Side-chain substitutions in a minibinder against the mARC2 MOSC domain

An asparagine in a target loop, hydrogen-bonded to both the backbone and an arginine side chain of the starting binder, marked this site on the MOSC domain of human mitochondrial amidoxime reducing component 2 (mARC2). All structures and binding outcomes here were estimated by computation, and none has been measured.

Target sequence: GRTSRKLLPTLDQNFQVAYPDYCPLLIMTDASLVDLNTRMEKKMKMENFRPNIVVTGCDAFEEDTWDELLIGSVEVKKVMACPRCILTTVDPDTGVIDRKQPLDTLKSYRLCDPSERELYKLSPLFGIYYSVEKIGSLRVGDPVYRM

Starting binder sequence: GRRRELHVKANAFSRVVYEVRRDVYVVILAVRDRLFINYVPAGMRGLSRRERRRRLRRRKRRFRRIVRRILREEVGMPEEEADAVRVEDWFVGE

A model of the two together, with the target as the first chain:
């Protein structure tokens, strides 16, 4: 239910159950957020996009070309880009919905190639969904290897 | 040549996602600066969404035991803390 999920001080308290059948991990890069924010009047936070993993050390949107990654002992494989909808516009601190931003900005430069239109329609793409190929663990500071 | 080194900057929240291909729940546990990823057997192959929901409700105790084992053995969480975790709150919308 809606009751608090602050069960233990050492456990992350932001929890969701998702039923997309094959892509449990959302990975984003800090560079891509920085680039988005150069186009925004009101700056967005990474929390607005709810990634499981944030990667640093690349140029903006390099993750569009990534496929298999090794992170700590975990192996992941790209499934698809993350299509963004109005729920992205909800301020995580206040719950207020902005019906235009960041979606309007993202739509100006993050629409899919026409060849992928059946899959993504007109949803802008921000972040990459990955499937887990090998379970394990990782931590902040771990290197990310492209395989 | 110059090599770029990619690193994990942050990890966010715990999630549980049903993965059809392996008939498992993929459990992602975010604890402090670490992320633990594991499989939990589901037994949902061939069931409708309604039937999967009913089965999950009936199997909460089993799922709870598996998740708590992962927390104790892979995360290193103290037994009392792991036993206090209310897994049923992780299935929002059930």
């Amino acid at each position: 239910g809606r009751t608090s999920r602050k069960l233990l001080p050492t456990l992350d308290q932001n929890f969701q159950v998702a039923y997309p059948d094959y892509c449990p991990l959302l990975i984003m890069t800090d560079a891509s957020l920085v680039d988005l924010n150069t186009r925004m009047e009101k700056k967005m936070k990474m929390e607005n996009f709810r990634p499981n993993i944030v990667v640093t050390g690349c140029d903006a949107f390099e993750e569009d070309t990534w496929d298999e990654l090794l992170i700590g002992s975990v192996e992941v494989k790209k499934v698809m880009a993350c299509p963004r909808c109005i729920l992205t516009t909800v301020d995580p601190d206040t719950g207020v919905i902005d019906r235009k931003q960041p979606l309007d900005t993202l739509k100006s430069y993050r629409l899919c190639d026409p060849s992928e239109r059946e899959l993504y329609k007109l949803s802008p793409l921000f972040g990459i969904y990955y499937s887990v190929e090998k379970i394990g663990s990782l931590r902040v500071g771990d290197p990310v290897y492209r395989m | 040549g110059r090599r770029r080194e990619l690193h994990v900057k942050a990890n966010a929240f715990s999630r549980v996602v049903y993965e059809v291909r392996r008939d498992v729940y993929v459990v992602i546990l975010a604890v402090r600066d670490r992320l633990f990823i594991n499989y939990v057997p589901a037994g949902m192959r061939g069931l409708s969404r309604r039937e999967r929901r009913r089965r999950l409700r009936r199997r909460k105790r089993r799922f709870r035991r598996i998740v708590r084992r992962i927390l104790r053995e892979e995360v290193g969480m103290p037994e009392e803390e792991a036993d206090a975790v209310r897994v049923e709150d992780w299935f929002v919308g059930e």

The 94-residue minibinder paired its first strand with target Val54 and Thr56, and its fourth with target Gly136 and Leu138, while the strands between covered target Pro24. Each candidate carried substitutions in the binder and was compared with the incumbent, the best design up to that point.

His7→Phe with Ser14→Ile lowered predicted affinity. In the first strand, Phe7 kept the backbone hydrogen bond to target Thr56 but lost the histidine's packing against target Asp142 and Pro143. Position 14 only grazed the target either way. The binder also shifted, and neither substitution could be blamed alone.

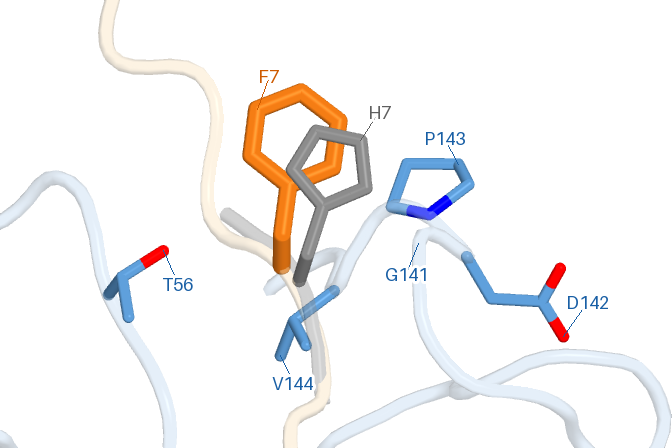
His7→Phe, with the old side chain in gray, the new in orange, and target residues including Thr56, Asp142 and Pro143 in blue. These views use one predicted model apiece and draw its polar contacts as dashes; the description keeps to bonds found in a majority of the models.

Ile28→Val with Asn38→Phe made predicted binding much stronger, and this candidate became the incumbent. The smaller valine still rested on target Pro24 and Leu25 from the third strand, while position 38 still only brushed target Ile135. The binder shifted, bringing its Arg15 against target Pro24 and its Val17 against target Tyr22. Better seating may have contributed, but the local contacts did not explain so large a gain.

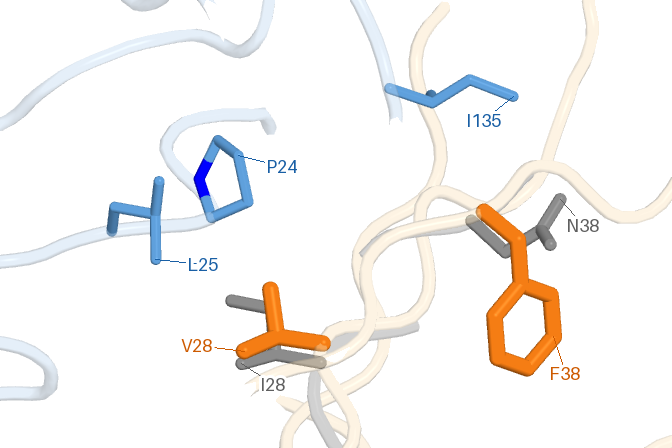
Ile28→Val and Asn38→Phe beside target Pro24, Leu25 and Ile135.

A candidate combining Arg15→Ala, Val17→Gln and Asp89→Tyr came out behind in the prediction. Alanine gave up the second strand's arginine packing on target Pro24. Gln17 added hydrogen bonds to target Thr10 and Cys23, and Tyr89 reached target Pro9, but these additions may not have made up for the missing arginine.

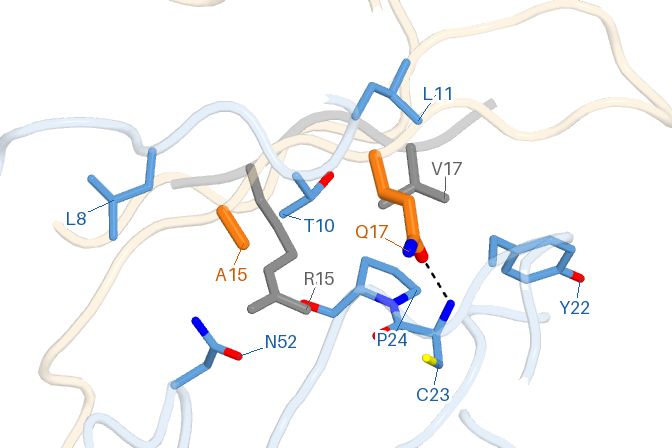
Val17→Gln and Arg15→Ala near target Thr10, Tyr22, Cys23, Pro24 and Asn52.

Glu5→Arg left predicted affinity essentially unchanged and was not kept. Both side chains lay at the fringe of target Thr56 and Gly57, so reversing the charge of this loop residue probably had little to act on.

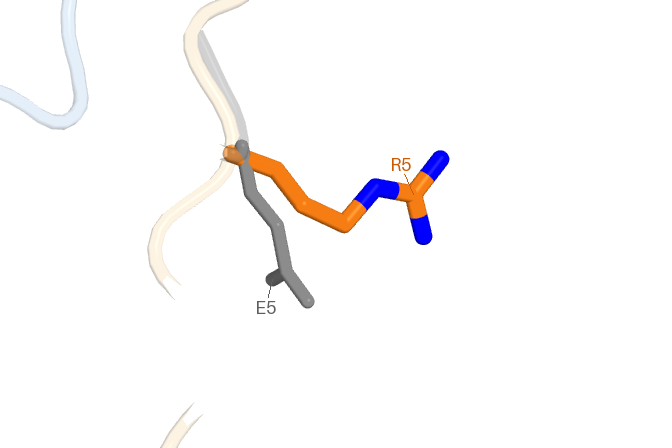
Glu5→Arg, with no target residue close enough to be drawn.

With Ala12→Leu, the modelled interaction got stronger, and the substitution was carried forward. This loop residue kept its backbone pairing with target Asn52 and now also lay against target Met46, Pro51 and Val54. The neighbouring binder Phe13 gained a backbone hydrogen bond to target Pro51. Leucine plausibly covered a nonpolar patch that alanine was too short to reach.

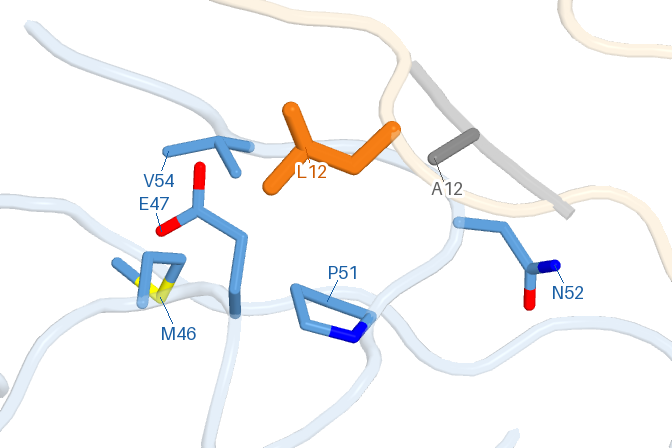
Ala12→Leu among target Met46, Pro51, Asn52 and Val54.

Together, Leu6→Tyr, His7→Phe and Phe13→His weakened predicted binding. Tyr6 formed a hydrogen bond to target Glu62 but no longer packed against target Val55 and Val144. His13 bonded to target Glu47 while losing hold of target Pro51, and Phe7 kept the histidine's contacts. Packing had been traded for polar bonds, though the cost could not be assigned to one position.

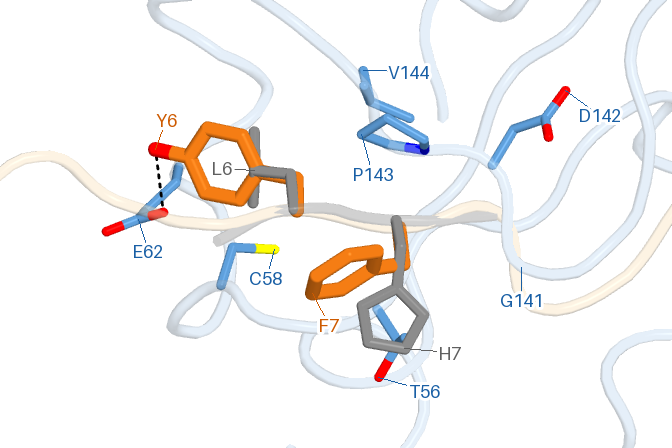
Leu6→Tyr and His7→Phe near target Thr56, Glu62, Pro143 and Val144.

Arg2→Ser, Lys9→Ala and Ile37→Val came out level in the prediction, so the incumbent stayed. Ala9 lost the salt bridge to target Asp30 but preserved the backbone pairing with target Val54. Val37 no longer reached target Leu25, and Ser2 made only glancing contact. The salt bridge seemed dispensable, as charge pairs exposed to water often are.

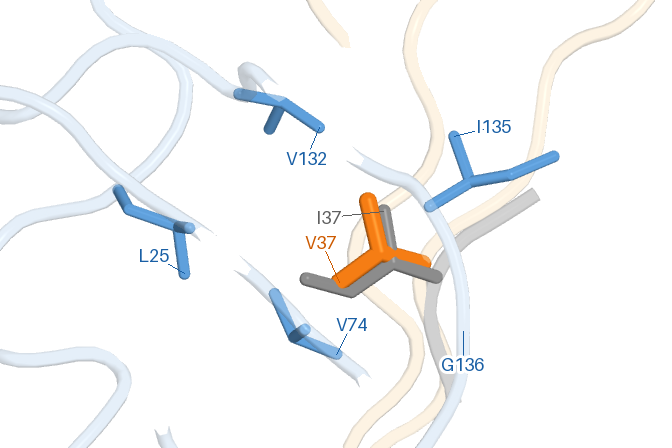
Ile37→Val with target Leu25, Val74, Val132, Ile135 and Gly136.

Arg2→Ser and Ile37→Val, with Lys9 left in place, also made no appreciable difference to predicted affinity and were not adopted. Position 2 had no lasting contact. In the fourth strand, valine still met target Val74, Val132 and Ile135, which suggested that this hydrophobic patch could spare isoleucine's extra carbon.

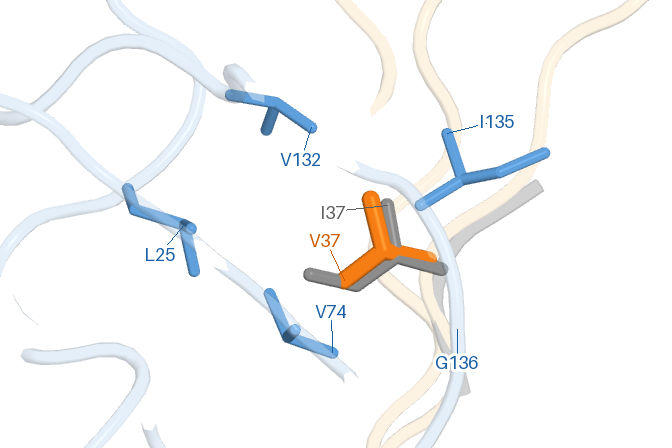
Ile37→Val beside target residues including Val74, Val132 and Ile135.

Predicted affinity fell sharply with Arg15→Phe, Leu35→Phe and Ile37→Phe. Phe15 could not reproduce the arginine's hydrogen bonds to target Asn52 and the backbone of target Pro24 and Arg50. Phe35 left target Asn52 and Ile53 for target Pro9 and Leu11, while Phe37 added target Leu138 to its contacts. The binder sat in a different orientation, perhaps because a polar anchor vanished just as bulky rings entered the fourth strand.

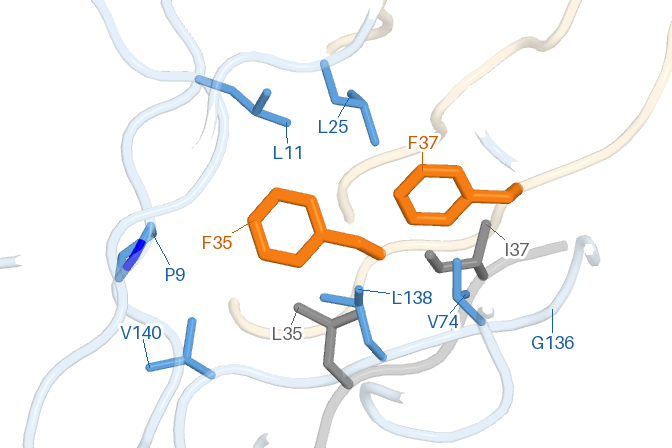
Ile37→Phe and Leu35→Phe near target Pro9, Leu11, Leu25, Val74 and Leu138.

The combination of Leu12→Tyr, Tyr18→Asn and Tyr39→Phe was expected to hurt binding. Tyr12 kept leucine's partners and added target Glu47, Asn18 lost a faint contact with target Asp21 and Tyr22, and Phe39 stayed on target Ile135. The cost may have been indirect, since binder Phe13 lost its hydrogen bond to target Pro51, and binder Arg15 lost those to target Pro24 and Asn52.

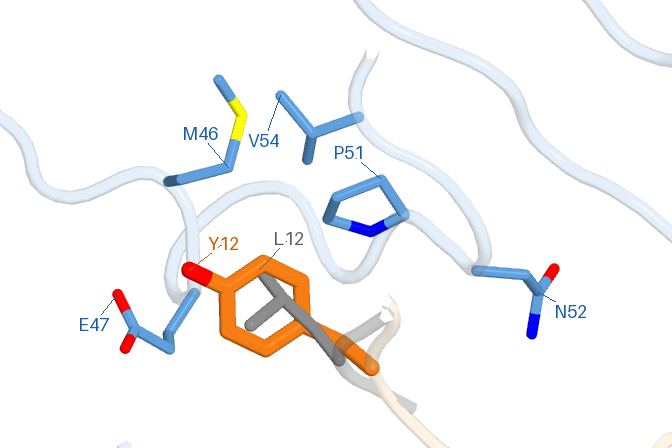
Leu12→Tyr among target Met46, Glu47, Pro51 and Val54.

On its own, Leu6→Tyr left the modelled interaction about as strong as before, and leucine was retained. The tyrosine gained a hydrogen bond to target Glu62 and lost contact with target Val55, apparently an even exchange. It was therefore unlikely to have been the sole cause of the earlier decline alongside Phe7 and His13.

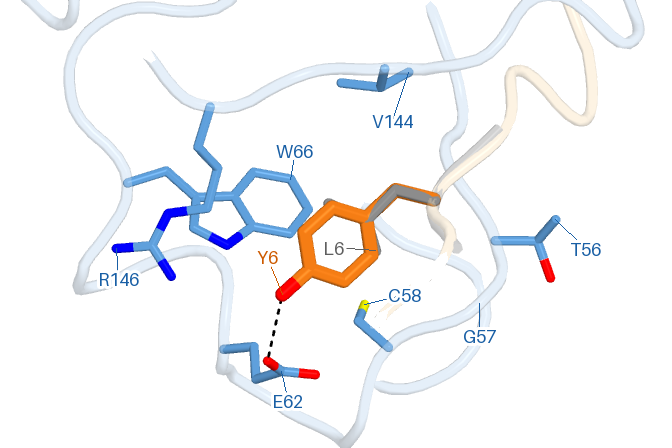
Leu6→Tyr near target Cys58, Glu62, Trp66, Val144 and Arg146.

Arg22→Phe, Val28→Ser and Tyr39→Met gave weaker predicted binding. Serine hydrogen-bonded to the backbone of target Pro24 but gave up valine's packing against target Pro24, Leu25 and Asn52. Position 22 had little contact to lose and Met39 remained on target Ile135, making the loss of nonpolar cover at position 28 a likely, though unproven, cause.

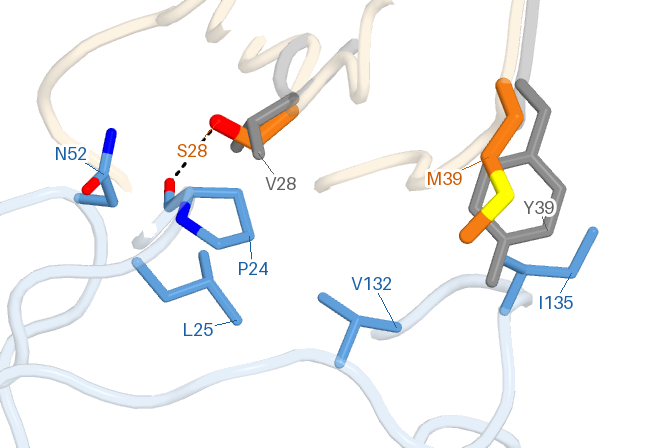
Val28→Ser and Tyr39→Met with target Pro24, Leu25, Asn52 and Ile135.

Asn11→Leu, Phe13→His and Gly93→Trp probably lowered predicted affinity, and the incumbent stood. Leu11 settled against target Ile53 and Leu138 through Val140, and Trp93 reached target Arg2 and Tyr22. However, His13 lacked the backbone bond to target Pro51, and binder Arg4 lost its salt bridge to target Glu62. Such losses may have outweighed the added packing.

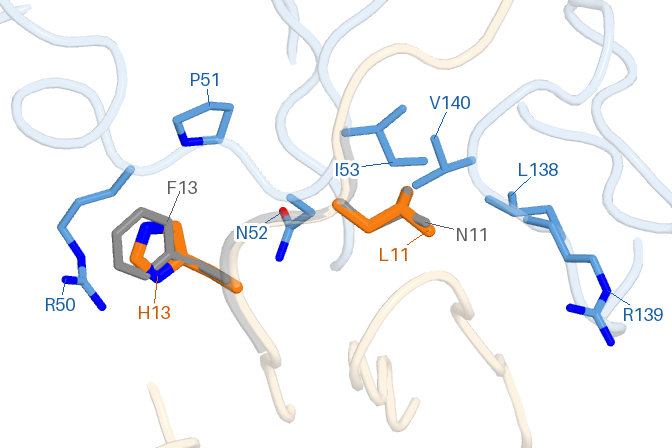
Phe13→His and Asn11→Leu near target Arg50, Pro51, Ile53, Leu138 and Val140.

Predicted affinity rose with Lys9→Ala, Ile37→Val and Phe63→Val, and all three passed into the incumbent. Ala9 and Val37 again let go of target Asp30 and Leu25, respectively, while keeping their backbone bonds. Position 63, in a binder helix, had no stable contact with the target before or after. The level result with Arg2→Ser in place of Phe63→Val hinted at a role for the helix, but the contacts did not explain the gain.

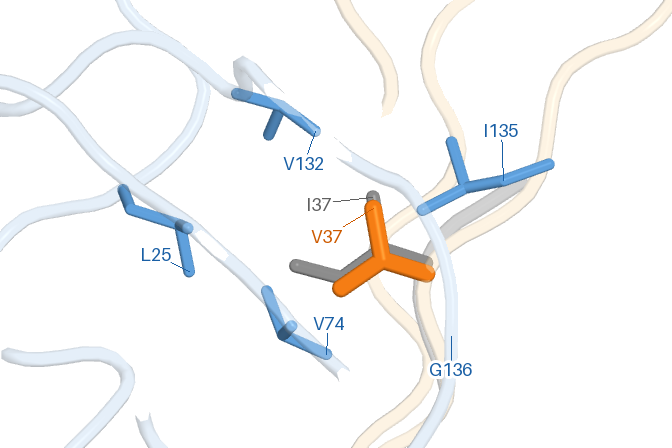
Ile37→Val near target Leu25, Val74, Val132 and Ile135.

Asn11→Val, Phe13→His and Val20→Pro roughly tied with the incumbent in the prediction and were set aside. Val11 only skimmed the target, His13 lost contact with target Glu47 and Pro51, and Pro20 met target Asn14. New hydrogen bonds from binder Arg15 to the backbone of target Asp21 and Cys23 may have offset the losses, so histidine at position 13 did not always bring a net penalty.

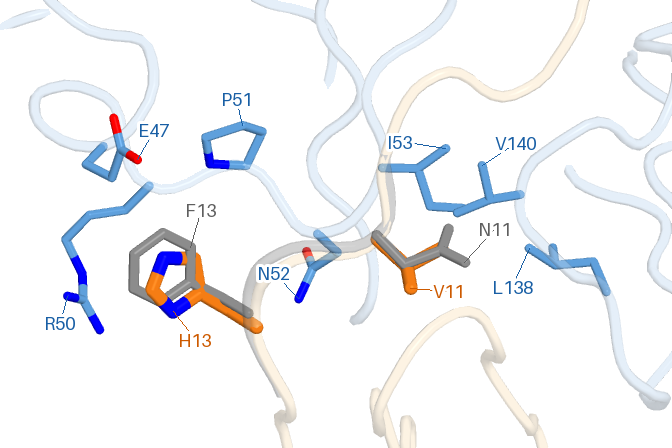
Phe13→His and Asn11→Val near target Glu47, Arg50, Pro51, Asn52 and Leu138.

The best design overall carried Lys9→Ala, Ala12→Leu, Ile28→Val, Ile37→Val, Asn38→Phe and Phe63→Val. Its predicted binding was far stronger than that of the start, and its interface was modelled with confidence.

Final binder sequence: GRRRELHVAANLFSRVVYEVRRDVYVVVLAVRDRLFVFYVPAGMRGLSRRERRRRLRRRKRRVRRIVRRILREEVGMPEEEADAVRVEDWFVGE

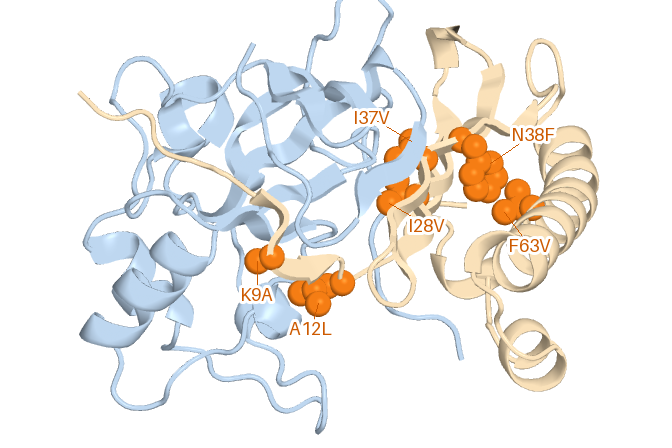
The whole final complex, with the target in pale blue, the binder in pale orange and the side chains that differ from the start as orange spheres.

The predictions favored a binder that paired its backbone with the target through positions 6 to 10, 12, 13, 33, 35 and 37, and covered nearby patches with moderately sized nonpolar side chains. The clearest single gain was Leu12 against target Met46, Pro51 and Val54. Binder Val28 covered target Pro24 and Leu25, although its benefit was never separated from that of Phe38. Binder Val8 and Leu35 met target Ile53 and Leu138, Phe13 lay over target Arg50 and Pro51, and Arg15 supplied hydrogen bonds around target Asn52. Position 37 accepted valine or isoleucine, position 6 accepted leucine or tyrosine, and position 9 needed no charge.

The predictions disfavored candidates that removed Arg15, placed serine at 28, or put phenylalanine at 7, tyrosine at 12 or phenylalanines at 35 and 37. Each of these warnings came from combined substitutions, and in several of them new contacts failed to compensate for disturbing established ones.